An antibody Fv against a putative Se/S carrier protein-like domain

The surface this antibody covered was a patch of helix and adjoining loop, where hydrophobic side chains lay beside charged ones and exposed backbone. It belonged to a putative Se/S carrier protein-like domain-containing protein from Eubacterium. All structures and binding outcomes here were computed, and none was measured.

Target sequence: MKEQDYYLLTFANTHAAMMAEGILKGLFEITIIPTLREISAGCGISIAIKALDIENVLKQLKTAKFDEALMDTYAVHHRDGKICPEPVCSK

Starting Fv: VH: QVQLQESGPGLVKPSETLSLTCTVSGGSMNNPVDAWTWIRQSPGKGLEWIGHIFSSGVTNYNPSLKSRLTISIDTSKTQFSLKLSSVTAADTAIYYCVRNDMENNFDIWGQGTMVTVSS VL: DIQMTQSPSSLSASVGDRVTITCQASQDVNDYVNWYQQKPGKAPKLLIYDATNLQTGVPSRFSGSGSGTDFTFTISSLQPEDIATYFCQHDKMQIWAFGGGTKVEIK

In silico complex, binder last:
Amino acid sequence: MKEQDYYLLTFANTHAAMMAEGILKGLFEITIIPTLREISAGCGISIAIKALDIENVLKQLKTAKFDEALMDTYAVHHRDGKICPEPVCSK
Amino acid sequence: QVQLQESGPGLVKPSETLSLTCTVSGGSMNNPVDAWTWIRQSPGKGLEWIGHIFSSGVTNYNPSLKSRLTISIDTSKTQFSLKLSSVTAADTAIYYCVRNDMENNFDIWGQGTMVTVSS
Amino acid sequence: DIQMTQSPSSLSASVGDRVTITCQASQDVNDYVNWYQQKPGKAPKLLIYDATNLQTGVPSRFSGSGSGTDFTFTISSLQPEDIATYFCQHDKMQIWAFGGGTKVEIK
């Protein structure tokens, strides 16, 4: 079965999620979804990002001086019909 | 080459509204990630960020000034402006307008204009 | 409301000396700290952005380091033209605050 990878941005609170949406809206194709149950986050809202866009999205958030402590990034894979989010460690 | 010039009254009476305009020449205001910024400097408070505006009309304000503050932009005139209401002697400062190019980490400052709040 | 506490408020040094100025943020500001130089009667000039990056055209004797809450600005060999007041500034989440400044003089 062929699975499409994507990324999720998750947030410590709703204000952070709204700020990130405001920074990215109009610049990237983003989708607002409920935070996956497999992910522990303070905010129930996440932003889904196409795999091709993730590097430029993270660059845009840094350019806008977004607080890195308020956000986590997950790579989402499908395995055997299940959704498998994995944390992304940036270095 | 882009240049910024502050203009407005140099003397403002207490309780009135301070109003300044920054005129931008040699460039446009169309880049959405440029922050059009007001900063002031006084002996009592040093450098103080007032706020900024983007070409979209989105603003960020210094929380200590937010209740008295309006920043506006007119991209067709290549101008942006500052209104600060209910001024006191504490608002006496040199006021700078600044283009903060967040994408390229570069800024252009105006020469500054002195505003005195006095009876 | 993030405050930047800068020290010292003034210093005096000889030509050729190493000069160090510090800023402490009241909260974690990641690496979102800039350093400005201001000479009398002039607007501030950006020297260093995002804690460590030297602005184009700025001499290499200037440098910055730090992340989180503790930041350092260094002039490796003080020159007569470096007489100025230096400011740190954070811009996290596009809200700015400046440090109180450090006046640098030559003995």

Numbering runs sequentially along each chain. Antibody residues are marked heavy-chain or light-chain, and unmarked residues belong to the target.

At the start, the light chain made most of the contacts. Light-chain D50 in CDR-L2 and D91 in CDR-L3 formed salt bridges with K65. Further along CDR-L3, light-chain K92 paired with D67, light-chain M93 lay against M19, F66 and D67, and light-chain Q94 met A64. Each mutant was built on the working design, the best so far, and compared with it.

For the mutant combining heavy-chain M102P with light-chain Q94M, predicted affinity fell sharply. The CDR-H3 methionine had rested on helical T63 and A64, and the glutamine had hydrogen-bonded to the A64 backbone. The mutant could not be placed reliably on the target. Proline may have constrained the loop, and methionine lacks glutamine's amide, but neither replacement could be singled out.

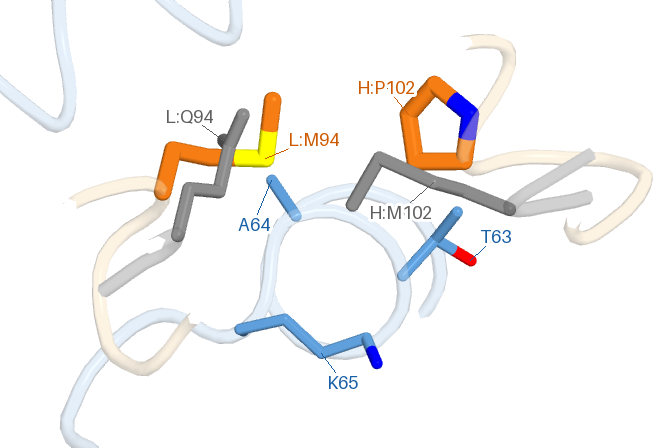
Light-chain Q94M and heavy-chain M102P near T63, A64 and K65, with old side chains gray, new ones orange and target residues blue. The close-ups each come from a single predicted structure, whose polar contacts are dashed; a bond that most other predictions lack is treated as absent in the text.

Light-chain D31G/Q94L came next, and predicted binding became much worse. The aspartate in CDR-L1 had formed a salt bridge with K62. Glycine could not keep that bridge, nor could a leucine side chain hydrogen-bond to A64. Either loss may have mattered, though no dependable complex emerged to inspect.

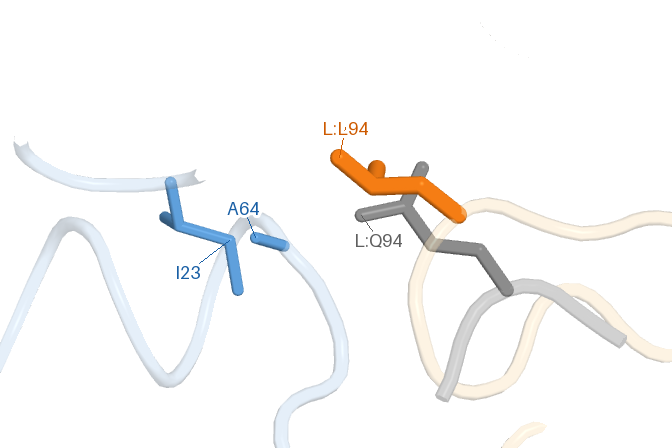
Light-chain Q94L beside I23 and A64.

Predicted binding by heavy-chain V58S with light-chain K92Y surpassed that of the working design. The tyrosine traded a salt bridge with D67 for a hydrogen bond while still packing against it, and light-chain N30 gained a hydrogen bond to D67 too. A ring may have covered this loop better than a flexible lysine. The CDR-H2 replacement made no consistent contact before or after, which pointed toward the tyrosine without isolating it. Both replacements were carried forward.

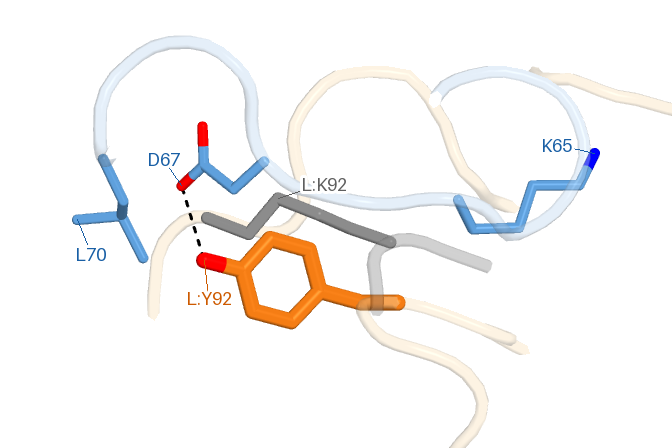
Light-chain K92Y with K65, D67 and L70.

With heavy-chain M102P and light-chain Q94F, predicted affinity dropped far below that of the new working design. There, the methionine lay on T63 and the glutamine fitted against I23 and A64. The mutant had no trustworthy placement; a rigid ring may have fitted poorly between those helical residues, or the proline may have distorted CDR-H3.

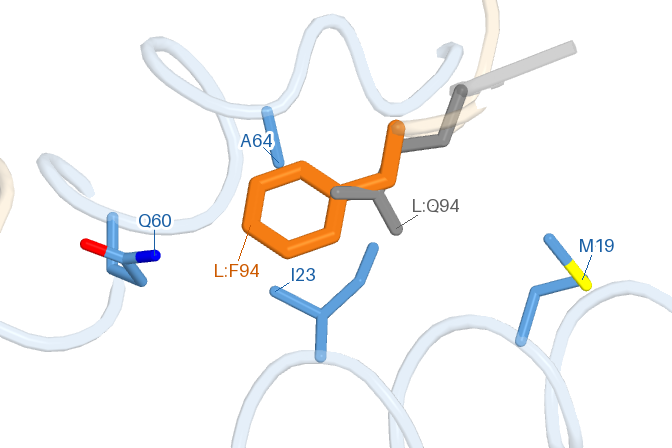
Light-chain Q94F among M19, I23, Q60 and A64.

The consequence of light-chain N30S/M93Q was a large loss in predicted binding. The shorter serine lost the hydrogen bond to D67 and only grazed it. Glutamine kept the methionine's contact with M19 and its backbone hydrogen bond to K65, but left F66 and D67, suggesting that a polar amide suited this partly hydrophobic site poorly. New packing by heavy-chain M102 on K65 and light-chain Y32 on K62 did not compensate.

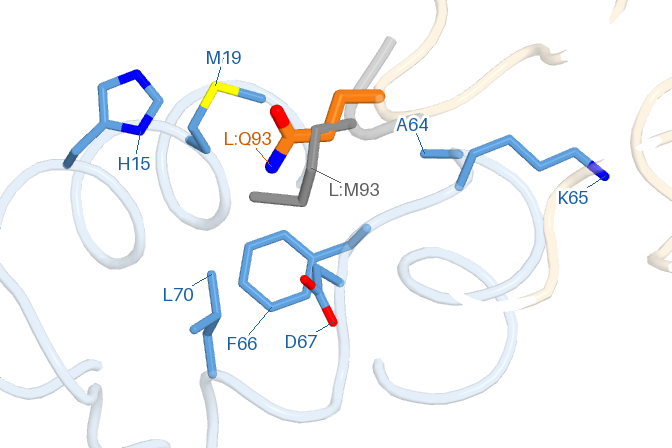
Light-chain M93Q with M19, F66, D67 and neighboring target residues.

Light-chain D91S/M93Q trailed the working design by a wide margin in predicted binding. Serine removed a charge that had paired with K65, while glutamine again displaced the methionine lying on M19, F66 and D67. The resulting complex was too uncertain to reveal new contacts.

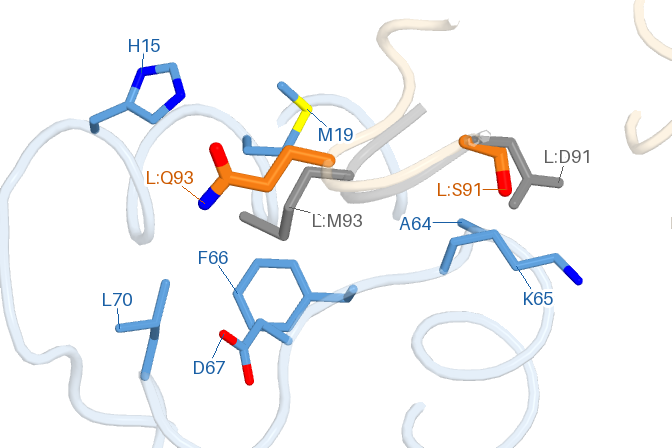
Light-chain M93Q/D91S laid onto the working design's pose, near M19, K65, F66 and D67.

For heavy-chain E103H with light-chain Q94R, predicted affinity fell steeply. The CDR-H3 glutamate had only brushed T63, whereas the glutamine had packed against I23 and A64. A long, charged arginine seemed an awkward partner for those nonpolar residues, but without a credible pose this remained conjecture.

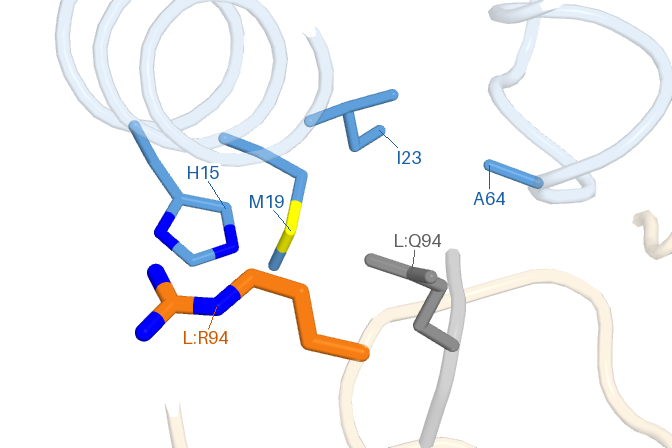
Light-chain Q94R laid onto the working design's pose, near H15, M19, I23 and A64.

Light-chain D91S/Q94G left predicted binding much weaker. Serine gave up the salt bridge and made only glancing contact with A64 and K65. Glycine formed a backbone hydrogen bond with A64 but had no side chain to pack there or on I23. The heavy chain picked up contacts with K59, T63 and K65, while heavy-chain P32 left L27. The Fv seemed to have shifted without making up for the CDR-L3 losses.

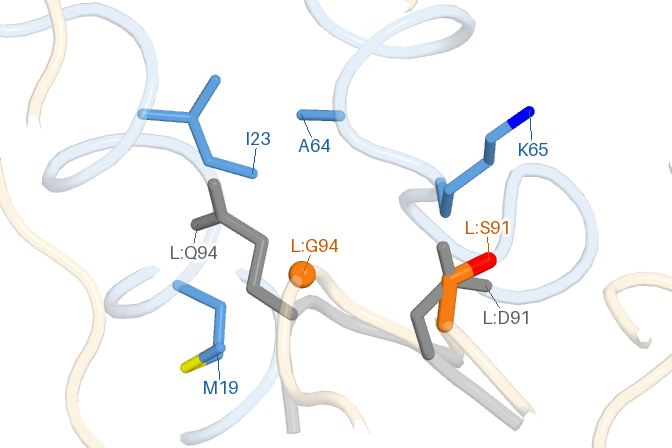
Light-chain Q94G/D91S with M19, I23, A64 and K65.

Predicted binding by heavy-chain E103L with light-chain Y92K lagged far behind the working design. Leucine, like glutamate, hardly reached T63. Lysine restored the salt bridge to D67, and the starting contacts of light-chain N30 with E68 and light-chain Q94 with the A64 backbone returned, while heavy-chain P32 lost L27. This supported a preference for tyrosine over charge pairing at D67, although the leucine may have contributed.

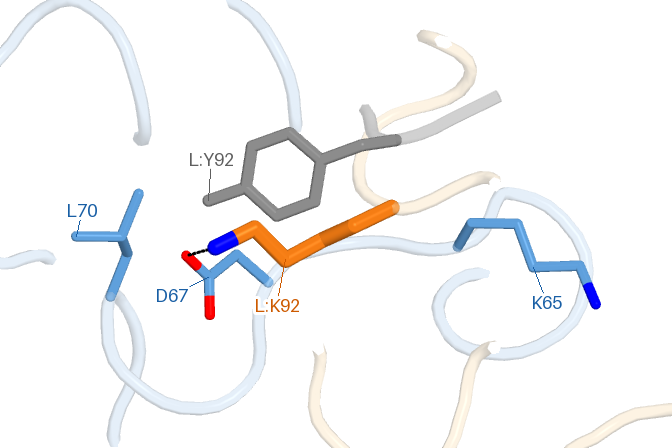
Light-chain Y92K with K65, D67 and L70.

For light-chain N30Y/Y92H, computed affinity dropped markedly. Histidine hydrogen-bonded to D67 and packed on it as tyrosine had, and the new CDR-L1 tyrosine added packing to the hydrogen bond that asparagine had made there. The contacts did not explain the loss.

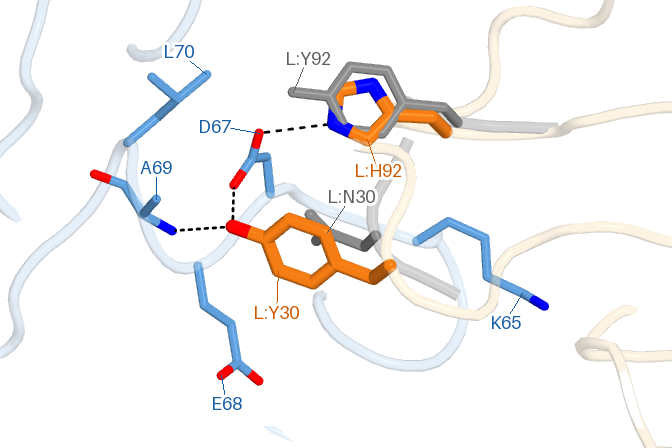
Light-chain Y92H/N30Y beside the target stretch from K65 to L70.

Then came light-chain Y92H/Q94F, with which predicted binding worsened greatly. It put a smaller ring opposite D67 and a bulkier one opposite I23 and A64, and no convincing complex resulted. Each replacement had already appeared in a much weaker prediction, so both remained suspect.

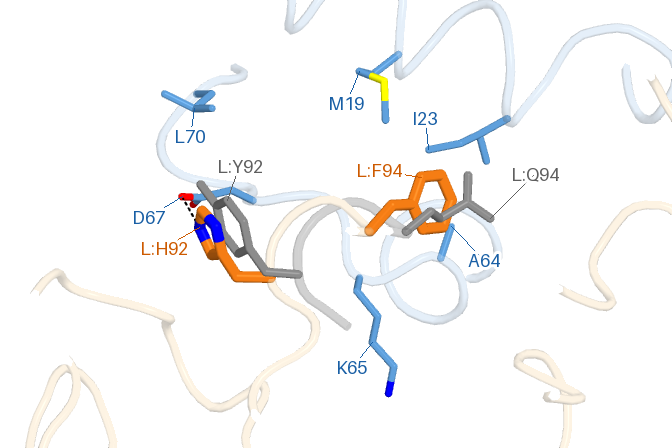
Light-chain Q94F/Y92H with M19, I23, A64, K65, D67 and L70.

Predicted binding by heavy-chain E103D with light-chain Y32W resembled that of the working design. Aspartate stayed at the fringe of T63. In CDR-L1, tyrosine had packed on K65 and hydrogen-bonded to the F66 backbone; tryptophan lost that bond but spread across K65, F66 and D67. Broader packing may have offset the loss. The pair was not kept.

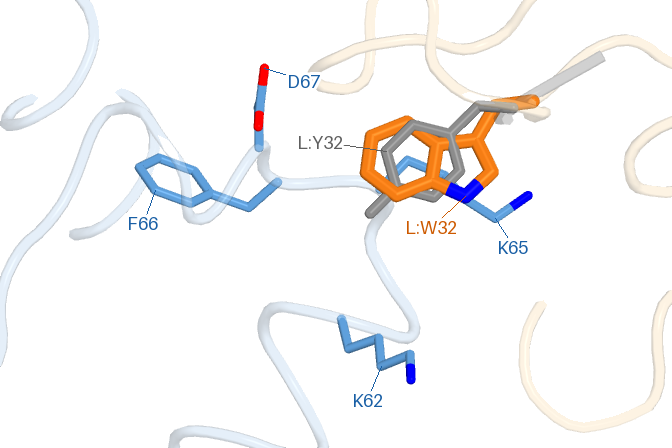
Light-chain Y32W with K62, K65, F66 and D67.

For light-chain Y32F/D50N, predicted affinity stayed about level. Phenylalanine still lay on K65 without bonding to F66, and asparagine replaced the salt bridge to K65 with a hydrogen bond. Neither the hydroxyl nor this charge appeared essential, perhaps because light-chain D91 remained available to the lysine. The working design was unchanged.

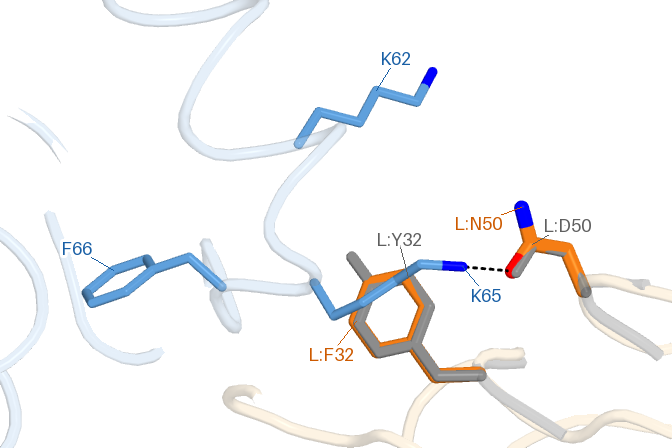
Light-chain Y32F/D50N with K62, K65 and F66.

Light-chain D91E/Q94Y brought a severe decline in predicted binding. Glutamate kept the charge facing K65 but lengthened its reach, and tyrosine put another ring against I23 and A64. Either might have crowded CDR-L3, though the mutant's position on the target was unresolved.

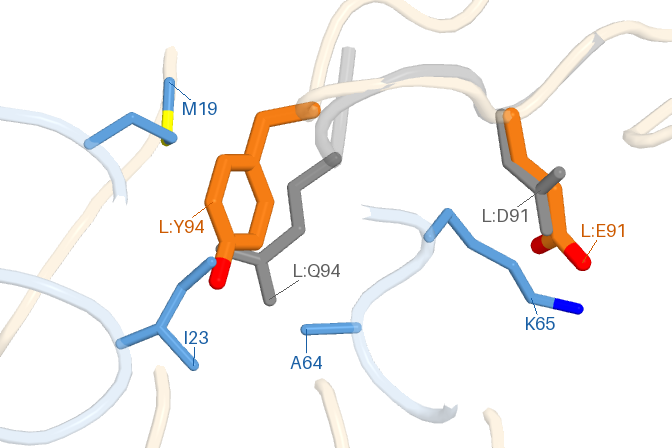
Light-chain Q94Y/D91E laid onto the working design's pose, with M19, I23, A64 and K65.

Heavy-chain M102Q with light-chain Y32W exceeded the working design in predicted binding. Tryptophan again covered K65, F66 and D67, while glutamine only skimmed T63 and A64 where methionine had packed on T63. Light-chain M93 gained L70, light-chain Q94 gained M19, and heavy-chain S58 hydrogen-bonded to the G22 backbone, although light-chain N30 lost its bond to D67. Since tryptophan had brought no gain alongside heavy-chain E103D, the combination may have let the Fv settle differently. Both replacements were kept.

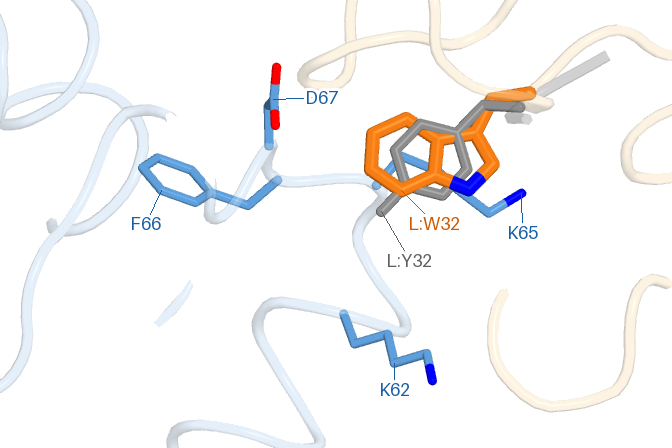
Light-chain Y32W with K62, K65, F66 and D67.

For heavy-chain P32F with light-chain W32Y, predicted affinity fell heavily. In CDR-H1, phenylalanine packed on L27 as proline had. The tyrosine retained only K65 from the tryptophan's footprint, and light-chain M93 lost L70. That fitted a role for the larger ring, though removing proline could also have altered CDR-H1.

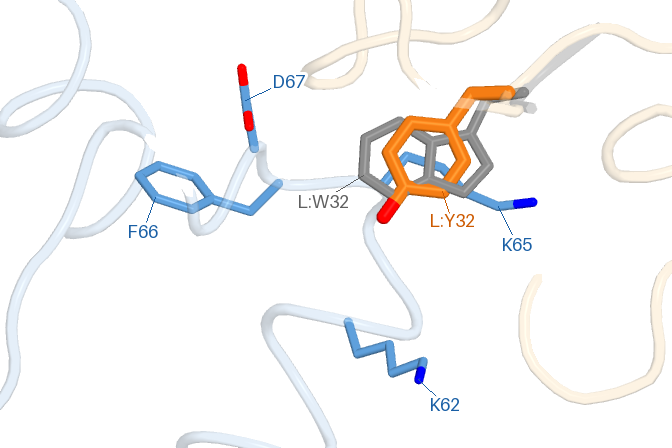
Light-chain W32Y with K62, K65, F66 and D67.

The best design overall therefore carried heavy-chain V58S/M102Q and light-chain Y32W/K92Y. Its predicted binding was far better than the start's, with moderate confidence in the modelled interface.

Final Fv: VH: QVQLQESGPGLVKPSETLSLTCTVSGGSMNNPVDAWTWIRQSPGKGLEWIGHIFSSGSTNYNPSLKSRLTISIDTSKTQFSLKLSSVTAADTAIYYCVRNDQENNFDIWGQGTMVTVSS VL: DIQMTQSPSSLSASVGDRVTITCQASQDVNDWVNWYQQKPGKAPKLLIYDATNLQTGVPSRFSGSGSGTDFTFTISSLQPEDIATYFCQHDYMQIWAFGGGTKVEIK

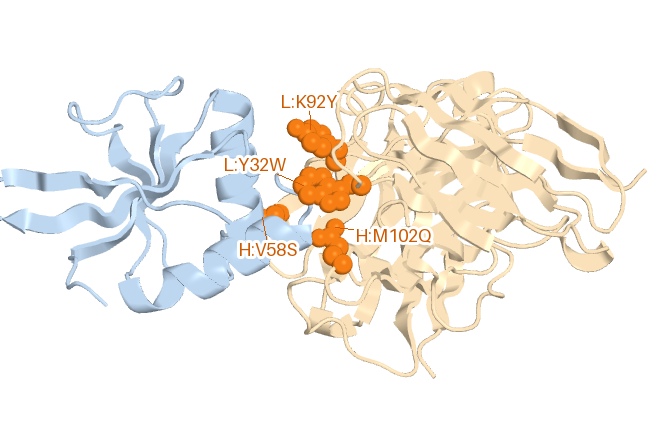
The final complex, with the target pale blue, the Fv pale orange and side chains differing from the start as orange spheres.

The predictions favored a binder built around the K65 to D67 loop and the helices beside it. K65 was best met by aspartate at light-chain 91, with either aspartate or asparagine at light-chain 50. Tyrosine at light-chain 92 suited D67, and tryptophan at light-chain 32 covered the loop, at least in company with heavy-chain Q102. Light-chain 93 called for a flexible hydrophobic side chain, methionine, reaching A16, M19, F66 and L70. Light-chain 94 favored glutamine, which packed on M19, I23 and A64 while hydrogen-bonding to the A64 backbone. At the edge, heavy-chain P32 rested on L27 and heavy-chain S58 bonded to G22.

The predictions argued against replacing light-chain Q94, whether with aliphatic, aromatic or charged residues or glycine. They also disfavored glutamine at light-chain 93, serine or glutamate at light-chain 91, lysine or histidine at light-chain 92, and proline at heavy-chain 102. Because replacements always came in pairs, these preferences remain inferences, strongest where different pairings agreed.